Engineer: Which surface does this antibody Fv cover on the DUF2642 domain-containing protein from Aneurinibacillus sp. Ricciae_BoGa-3? These are the starting sequences.

Target: MYYPMFFYASPVSNQVGYAREQTPKTPFMDHLTTQIGNVIFVATPIGVIKGTLEAIFSDSILVKSNAAPYHIRLEQIIYFTY

Starting Fv: VH: QVQLQESGPGLVKPSETLSLTCTVSGGVKISSLLGLGWIRQPPGKGLEWIGSIVNQIYTVYNPSLKSRVTISVDTSKNQFSLKMNSMTAADTAVYYCARLLFPEPTDDNPVGTLYFDYWGQGTLVTVSS VL: QSALTQPPSVSGAPGQRVAISCTGSSANIGAGADVHWYQQLPRTAPKLLIYGRTKRPSGVPDRFSGSQSGTSASLVITGLQPEDEADYFCQSVDFSLNAAVFGTGTKVTVL

Here is the predicted structure of the unmutated complex.
Amino acid sequence: MYYPMFFYASPVSNQVGYAREQTPKTPFMDHLTTQIGNVIFVATPIGVIKGTLEAIFSDSILVKSNAAPYHIRLEQIIYFTY
Amino acid sequence: QVQLQESGPGLVKPSETLSLTCTVSGGVKISSLLGLGWIRQPPGKGLEWIGSIVNQIYTVYNPSLKSRVTISVDTSKNQFSLKMNSMTAADTAVYYCARLLFPEPTDDNPVGTLYFDYWGQGTLVTVSS
Amino acid sequence: QSALTQPPSVSGAPGQRVAISCTGSSANIGAGADVHWYQQLPRTAPKLLIYGRTKRPSGVPDRFSGSQSGTSASLVITGLQPEDEADYFCQSVDFSLNAAVFGTGTKVTVL
Repeated sequence: MYYPMFFYASPVSNQVGYAREQTPKTPFMDHLTTQIGNVIFVATPIGVIKGTLEAIFSDSILVKSNAAPYHIRLEQIIYFTY
Repeated sequence: QVQLQESGPGLVKPSETLSLTCTVSGGVKISSLLGLGWIRQPPGKGLEWIGSIVNQIYTVYNPSLKSRVTISVDTSKNQFSLKMNSMTAADTAVYYCARLLFPEPTDDNPVGTLYFDYWGQGTLVTVSS
Repeated sequence: QSALTQPPSVSGAPGQRVAISCTGSSANIGAGADVHWYQQLPRTAPKLLIYGRTKRPSGVPDRFSGSQSGTSASLVITGLQPEDEADYFCQSVDFSLNAAVFGTGTKVTVL
């Protein structure tokens, strides 16, 4: 079957999966999904963002710190830690 | 202790390609560094960030230069390189390599953005016909 | 290219206080990006002076301090010394450009 995935859990959404080859990001996205609702540190080429992983979308994630939401494109993520 | 040394030609003709190398030494392997950046300074003027490489493979470039800049790493030579195509007189500058770090984010400062804590001596590149 | 704005020069007598402003926008400092500061003595490479808004690396005297609020940052030098005569640059990140950006630079003159 498949996993192009990096699928997200959302308050209003459904969940989905797909084929043909697990992509290089499939284990990464599975691990990231386990952290929804938790505080994570996300490294990008220009800095590190600390916040709560609120949502995962098809091409980005939402990480929310105190008063500010950060929309981080998946292509900009080097690694995350928690 | 890390040491950074820039090397390359001091003179480049207009329209040609600049190639610079930054050698990492002092008992430090380039693979142990978070990242490295290239910064330039025209004589008597300010500093301009050219681009950086993080974790040996994630490159990010100044948008105004992106179309003509390539940054790369050769781990076997412990070297960090800059190529810049289509050089003009406006590119005459001292070129620096520098070690890139992120500050640790905190609750009060949840975003730690890149800075350069150690700089090479710089190498002057003159673009002249 | 976007730059952070600094006054071209400031001056003070030995022992006095000088302040250097670094003004950005909602895309950089105002979006929560840190401001860092570098000192550049004549004919030398820049040297890190302040990082992470307020932190001093080992070896930097406590008469140098940084602060940041809104879309601006400030470097304050108290007890100004002759060896502080140098160029000072702020640096941050612009999120809209996905890029590091430097300030325009300030020459500090000790009278």

Analyst: It covers a largely hydrophobic patch around the P45–I46 loop and the strand from G47 to K50. CDR-H3 runs along that strand, pairing backbone to backbone with I46, V48 and K50. CDR-H2 rests against P45 and I78, and CDR-L3 gathers around I46. All structures and binding effects here are predictions and may be mistaken.

H: and L: mark the heavy and light chains, target residues have no prefix, and numbering is sequential along each chain. Each design is built on the baseline, the best so far, and compared with it.

Engineer: What does H:N55I/H:Y58W/L:V93L/L:N98Y do in CDR-H2 and CDR-L3?

Analyst: It gives a poorer predicted binder. H:W58 extends beyond I78 to P45 and Q76, L:Y98 keeps the hydrogen bond to Q76, and L:L93 stays on I46. However, H:I55 leaves I78, which H:I57 picks up, while H:V54 loses P45 and L:F95 loses I46. The larger side chains may be displacing their neighbours.

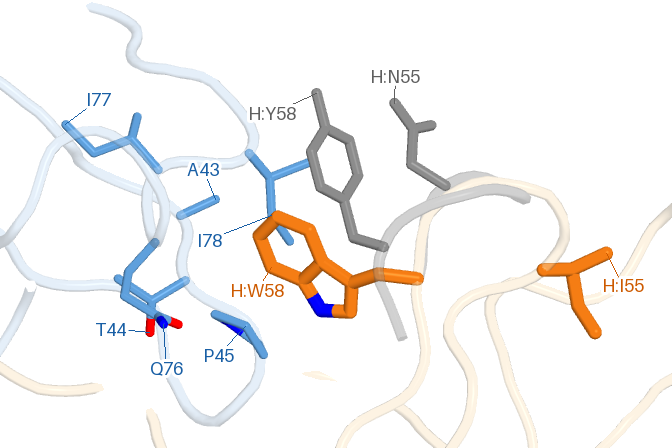
H:Y58W and H:N55I near P45, Q76 and I78, with old side chains gray, new ones orange and target residues blue. Here and below, any dashes link polar atoms that lie close in one sampled model; only those that persist from model to model count as bonds in the text.

Engineer: And H:V60T/H:F102D/H:V111S/H:T113F?

Analyst: Computed binding goes down sharply, and no reliable pose emerges. In the baseline, H:V60 touches P45, H:F102 spans P45 to V48, and H:V111 meets I49 and Y70. All three become polar or charged, plausibly a poor match for this greasy surface. Added bulk at H:113, previously just grazing I46 and G47, could also contribute.

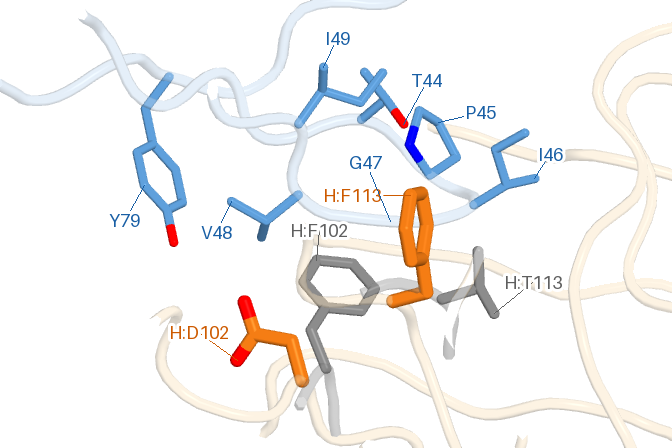
H:F102D and H:T113F beside the target's P45 to V48 stretch.

Engineer: How does H:Y58R/H:G112Q/H:L114Q fare?

Analyst: The predicted effect is negative. Both glutamines preserve the backbone pairing with V48 and I46. H:Q114 adds a hydrogen bond to the P45 backbone, and H:R58 adds one to the I77 backbone. Yet H:P105 loses V48 and K50, and H:P110 loses S65, so the new polar bonds may not repay a looser CDR-H3.

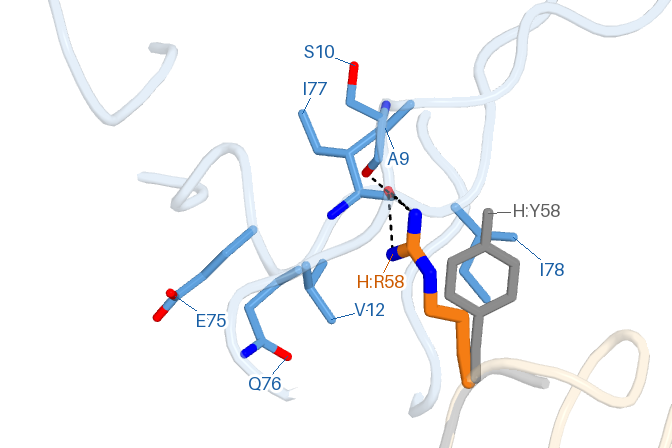
H:Y58R with Q76, I77 and I78, the old binder laid onto the new pose.

Engineer: What about H:V54I/H:P110D/L:V93F/L:A99I?

Analyst: Computed binding goes down, and the pose shifts. H:D110 retains the K50 backbone bond and adds hydrogen bonds to N66. H:I54 and L:F93 keep their predecessors' partners, while L:I99 loses a faint touch on I46. Extra bulk around P45 and I46 might push the antibody aside, but the contacts identify no single cause.

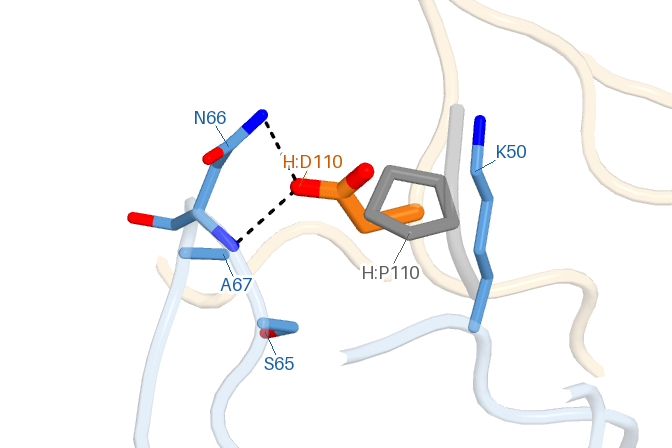
H:P110D with K50, S65 and N66, the old binder laid onto the new pose.

Engineer: What happens with H:N55K/H:Y58D/H:F102Y/H:P110L?

Analyst: This is a poorer predicted binder, also with a shifted pose. H:Y102 gains a hydrogen bond to the T44 backbone but gives up I46. H:L110 keeps the K50 bond and reaches N66. H:K55 and H:D58 still touch I78, though charged groups probably make less suitable neighbours for an isoleucine.

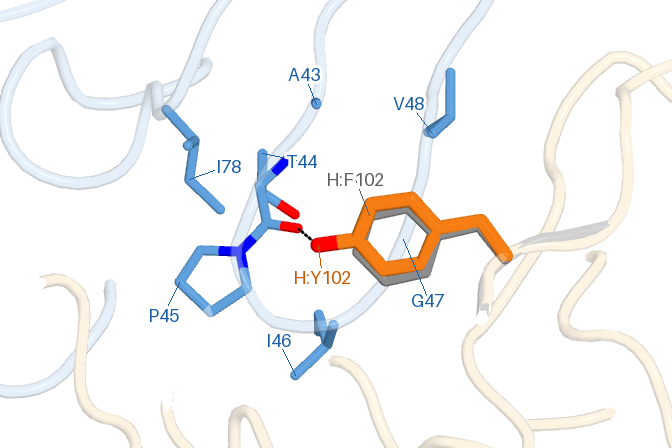
H:F102Y with T44, P45, G47 and V48, the old binder laid onto the new pose.

Engineer: Take H:F102R/H:P110V/L:N98F.

Analyst: The predicted effect is positive, and all three carry into the new baseline. L:F98 trades asparagine's hydrogen bond to Q76 for a broad contact across T44, P45, I46 and Q76. H:R102 releases P45 and I46 but lies along G47 and V48 and hydrogen-bonds to the T44 backbone. H:V110 keeps proline's contacts. Elsewhere, L:F95 gains I49 and H:N55 slips from I78. Covering the hydrophobic loop with an aromatic ring seems a good fit, although no replacement can take the credit alone.

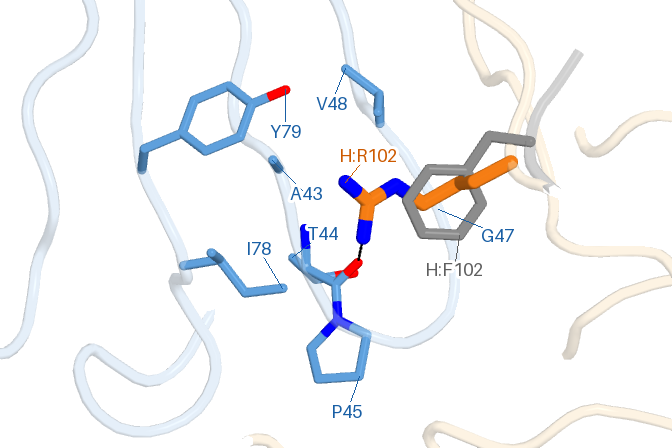
H:F102R with T44, G47 and V48, the old binder laid onto the new pose.

Engineer: From there, what does H:N55L/H:V110P/H:L114P/L:A100T do?

Analyst: Computed binding goes up, so this becomes the baseline. Proline returns to H:110 with the same K50 and S65 contacts. H:P114, which has no amide hydrogen, gives up the backbone bond to I46 but nestles against I46 and G47. H:R102 switches its hydrogen bond from T44 to Y79, and H:V54 loses P45. H:L55 and L:T100 only skim the target. The prolines may stiffen CDR-H3 in a useful shape, though their contribution is not isolated.

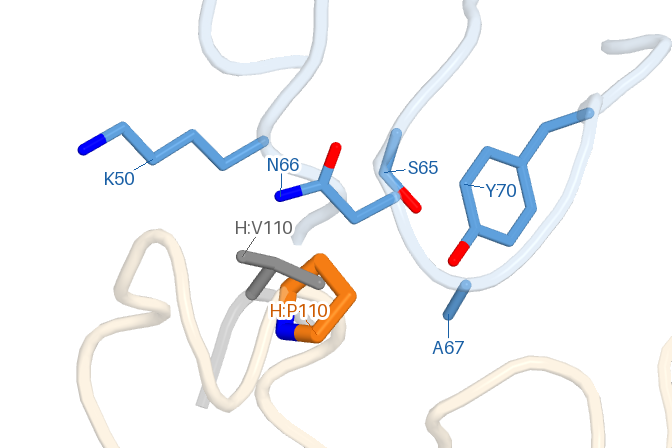
H:V110P beside K50, S65 and A67.

Engineer: How about H:R102D/L:D94Y/L:F98I?

Analyst: It is a much poorer predicted binder, with no dependable pose. Aspartate is probably too short to reproduce arginine's reach across G47 and V48 to Y79, and isoleucine lacks the flat ring that covers the P45 loop. L:D94 only brushes I46 in the baseline, so its replacement is harder to interpret.

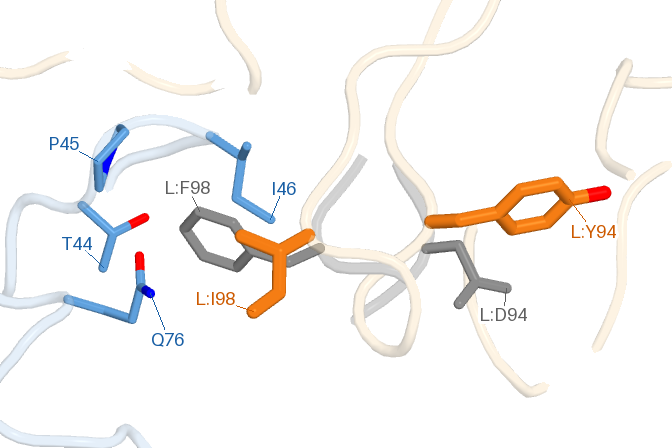
L:F98I and L:D94Y near P45, I46 and Q76.

Engineer: And H:Y58F alone?

Analyst: The predicted effect is neutral, and the baseline keeps tyrosine. Either ring rests against I78, suggesting that the hydroxyl contributes little.

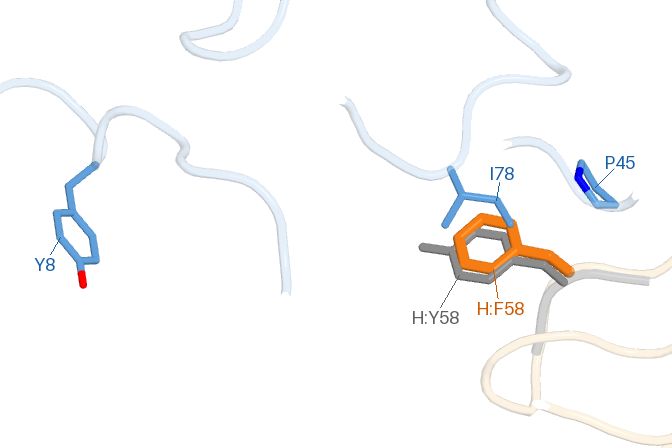
H:Y58F with Y8, P45 and I78.

Engineer: What comes of H:V54I/H:D107Y/L:F95R/L:F98L?

Analyst: Computed binding goes down steeply. H:Y107 exchanges the K50 salt bridge for hydrogen bonds to N66. L:R95 keeps Y70 and bonds to the P69 backbone, but abandons I46 and I49. L:L98 hardly reaches I46, H:V60 loses it, and H:I54 moves from I78 to P45. The new polar contacts apparently cannot make up for a lost charge pair and an uncovered hydrophobic patch.

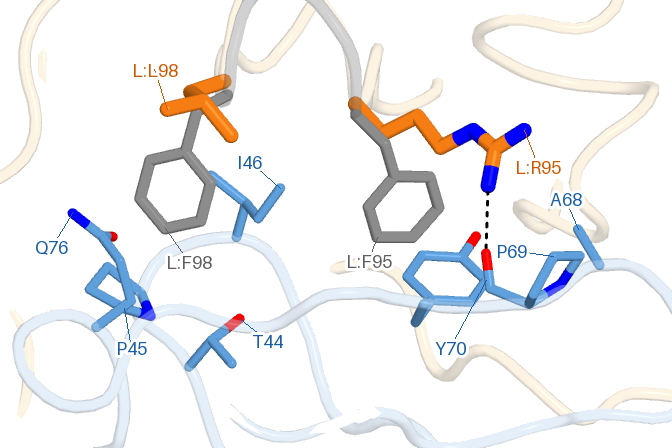
L:F95R and L:F98L with I46, P69, Y70 and Q76.

Engineer: What does H:P110S do by itself?

Analyst: The predicted effect is strongly negative. Serine loses the backbone bond to K50 and the contact with S65. The K50 salt bridge passes from H:D107 to H:D108, while H:P114 loses G47 and L:F95 loses I49. A small, flexible residue may let the loop rearrange. That backbone bond does not require proline, however, since valine, leucine and aspartate all keep it.

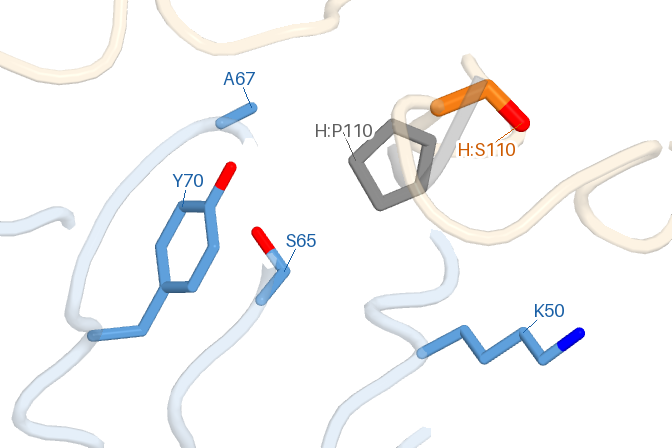
H:P110S near K50, S65 and A67.

Engineer: And H:R102D/H:P105Y/H:P110W/H:V111I, all in CDR-H3?

Analyst: That makes a far poorer predicted binder, and the pose moves. H:D102 has no lasting contact, H:Y105 keeps F41 and V48 but loses K50, and H:I111 loses I49 and only grazes Y70. H:W110 retains the backbone bond and reaches N66, but the H:D107 salt bridge and the L:A31 hydrogen bond to Y70 disappear. Crowding may contribute. Every design with H:D102 so far does badly, though always alongside other replacements.

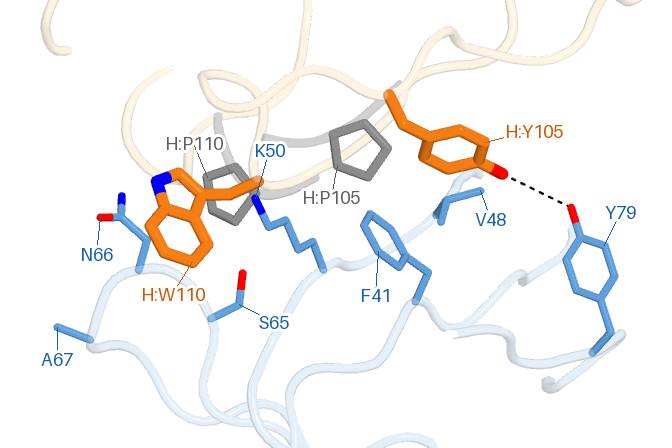
H:P110W and H:P105Y with F41, V48, K50 and N66.

Engineer: What about L:F98G on its own?

Analyst: Computed binding goes down. Removing the ring leaves only a faint touch on I46 in place of contacts with T44, P45, I46 and Q76. L:F95 also loses I46 and I49, and H:P114 loses G47. This isolates L:F98, which appears both to cover the target loop and to support its neighbours.

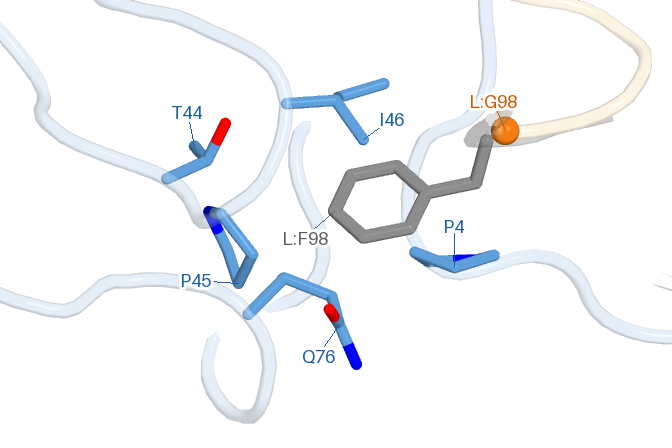
L:F98G beside T44, P45, I46 and Q76.

Engineer: How does L:F95G/L:F98N/L:T100L compare?

Analyst: The predicted effect is heavily negative, with a displaced pose. L:G95 forfeits I46, I49 and Y70. L:N98 recovers the Q76 hydrogen bond but covers less of the loop, and H:V111 loses I49. L:L100 does settle against I46, but one leucine seems a poor substitute for two aromatic rings.

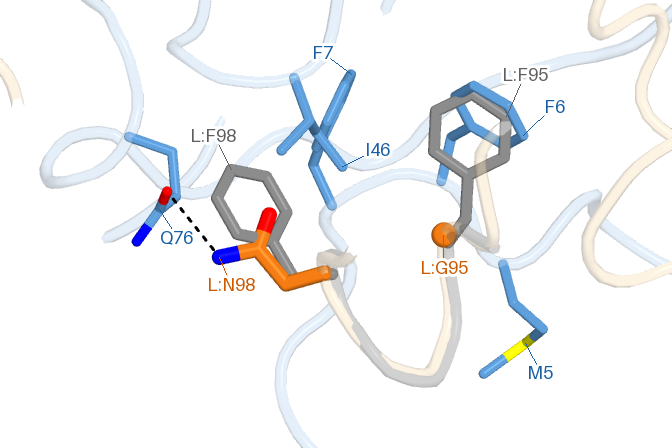
L:F98N and L:F95G with F7, I46 and Q76, the old binder laid onto the new pose.

Engineer: And H:V54T/H:P110L/L:F98I?

Analyst: It is a much poorer predicted binder, and its placement is too uncertain to read contacts from. The design puts a polar group where H:V54 meets I78, removes the H:P110 ring beside S65, and takes away the L:F98 ring. Both designs containing L:I98 lack a reliable pose, which makes it a suspect without establishing the cause.

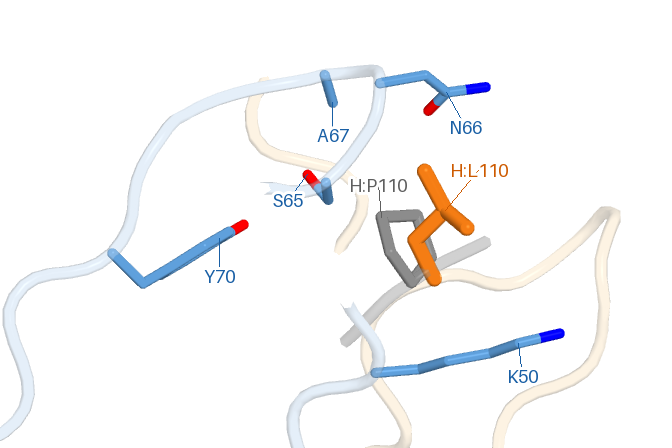
H:P110L near K50, S65 and N66.

Engineer: What does H:P103T do in CDR-H3?

Analyst: Computed binding goes up, and the replacement joins the baseline. Neither residue makes a lasting contact with the target. H:P110 gains A67, while H:V54 loses I78, H:V111 loses I49, and H:R102 loses its bond to Y79. These contacts do not explain the gain. Freeing the backbone here might let the loop settle more comfortably.

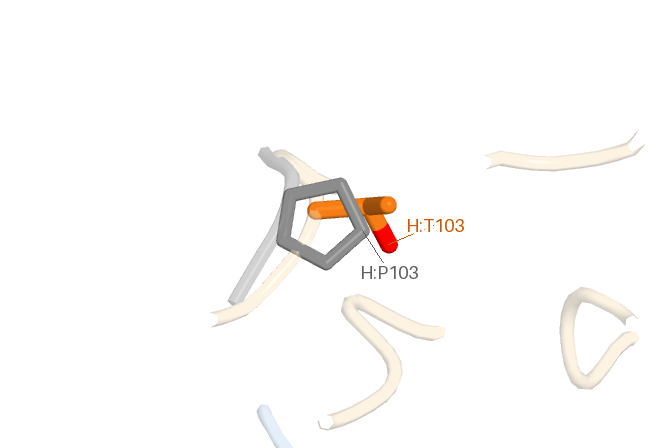
H:P103T, the old binder laid onto the new pose, with no target residue close enough to draw.

Engineer: And H:P110E?

Analyst: The predicted effect is strongly negative. Glutamate keeps the K50 backbone bond and the S65 contact, and exchanges A67 for N66, including a hydrogen bond to its backbone. However, H:P105 loses K50 and L:F95 loses I46. As with serine, a flexible polar side chain seems to disturb contacts farther away, even when the local hydrogen bond survives.

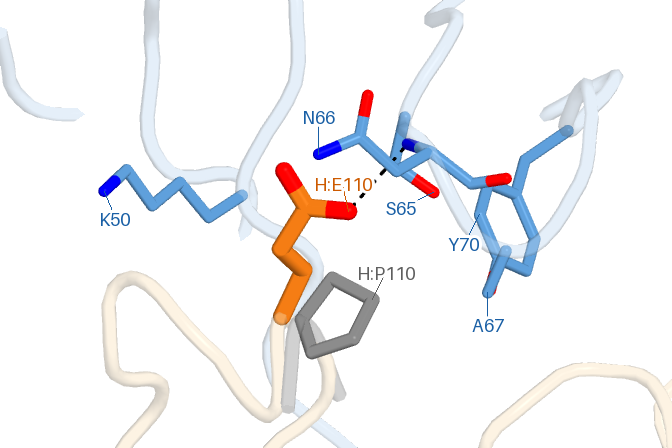
H:P110E with K50, S65, N66 and A67.

Engineer: Which design comes out best overall?

Analyst: The one carrying H:N55L/H:F102R/H:P103T/H:L114P/L:N98F/L:A100T. It is a far better predicted binder than the start, with a confidently modelled interface.

Its sequences are: VH: QVQLQESGPGLVKPSETLSLTCTVSGGVKISSLLGLGWIRQPPGKGLEWIGSIVLQIYTVYNPSLKSRVTISVDTSKNQFSLKMNSMTAADTAVYYCARLLRTEPTDDNPVGTPYFDYWGQGTLVTVSS VL: QSALTQPPSVSGAPGQRVAISCTGSSANIGAGADVHWYQQLPRTAPKLLIYGRTKRPSGVPDRFSGSQSGTSASLVITGLQPEDEADYFCQSVDFSLFATVFGTGTKVTVL

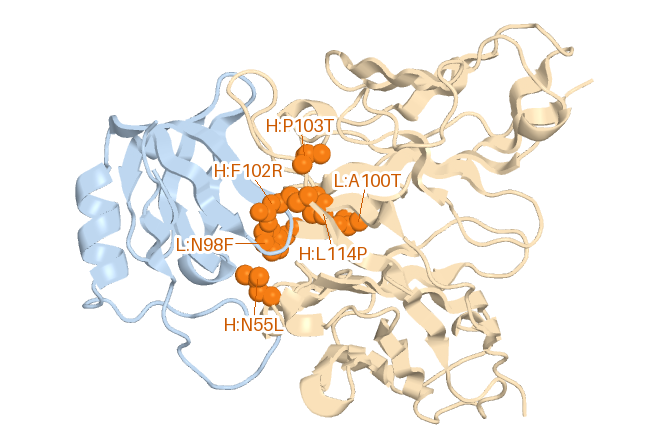
The whole final complex, with the target pale blue, the binder pale orange and side chains that differ from the start as orange spheres.

Engineer: So what does this target want from a binder?

Analyst: The predictions favor a hydrophobic enclosure around P45 and I46, built from aromatic L:F95 and L:F98 together with compact L:V93, H:V60 and H:P114. The single-replacement evidence is clearest for the ring at L:98. Against I78, tyrosine and phenylalanine serve equally well at H:58.

Along the strand, they favor CDR-H3 backbone pairing through H:G112 with V48 and H:P110 with K50, backed by an acidic H:D107 opposite K50. H:110 suits proline, with valine apparently tolerated. H:R102 lays a long side chain across G47 and V48, H:P105 covers F41, and H:V111 meets Y70. Away from the contact surface, threonine is preferred to proline at H:103.

The predictions argue against serine or glutamate at H:110 and against stripping the CDR-L3 rings. From combined replacements only, they also discourage aspartate at H:102 and adding several bulky side chains at once. Extra hydrogen bonds at the rim, especially to N66, are no sign of better predicted binding when the central contacts loosen.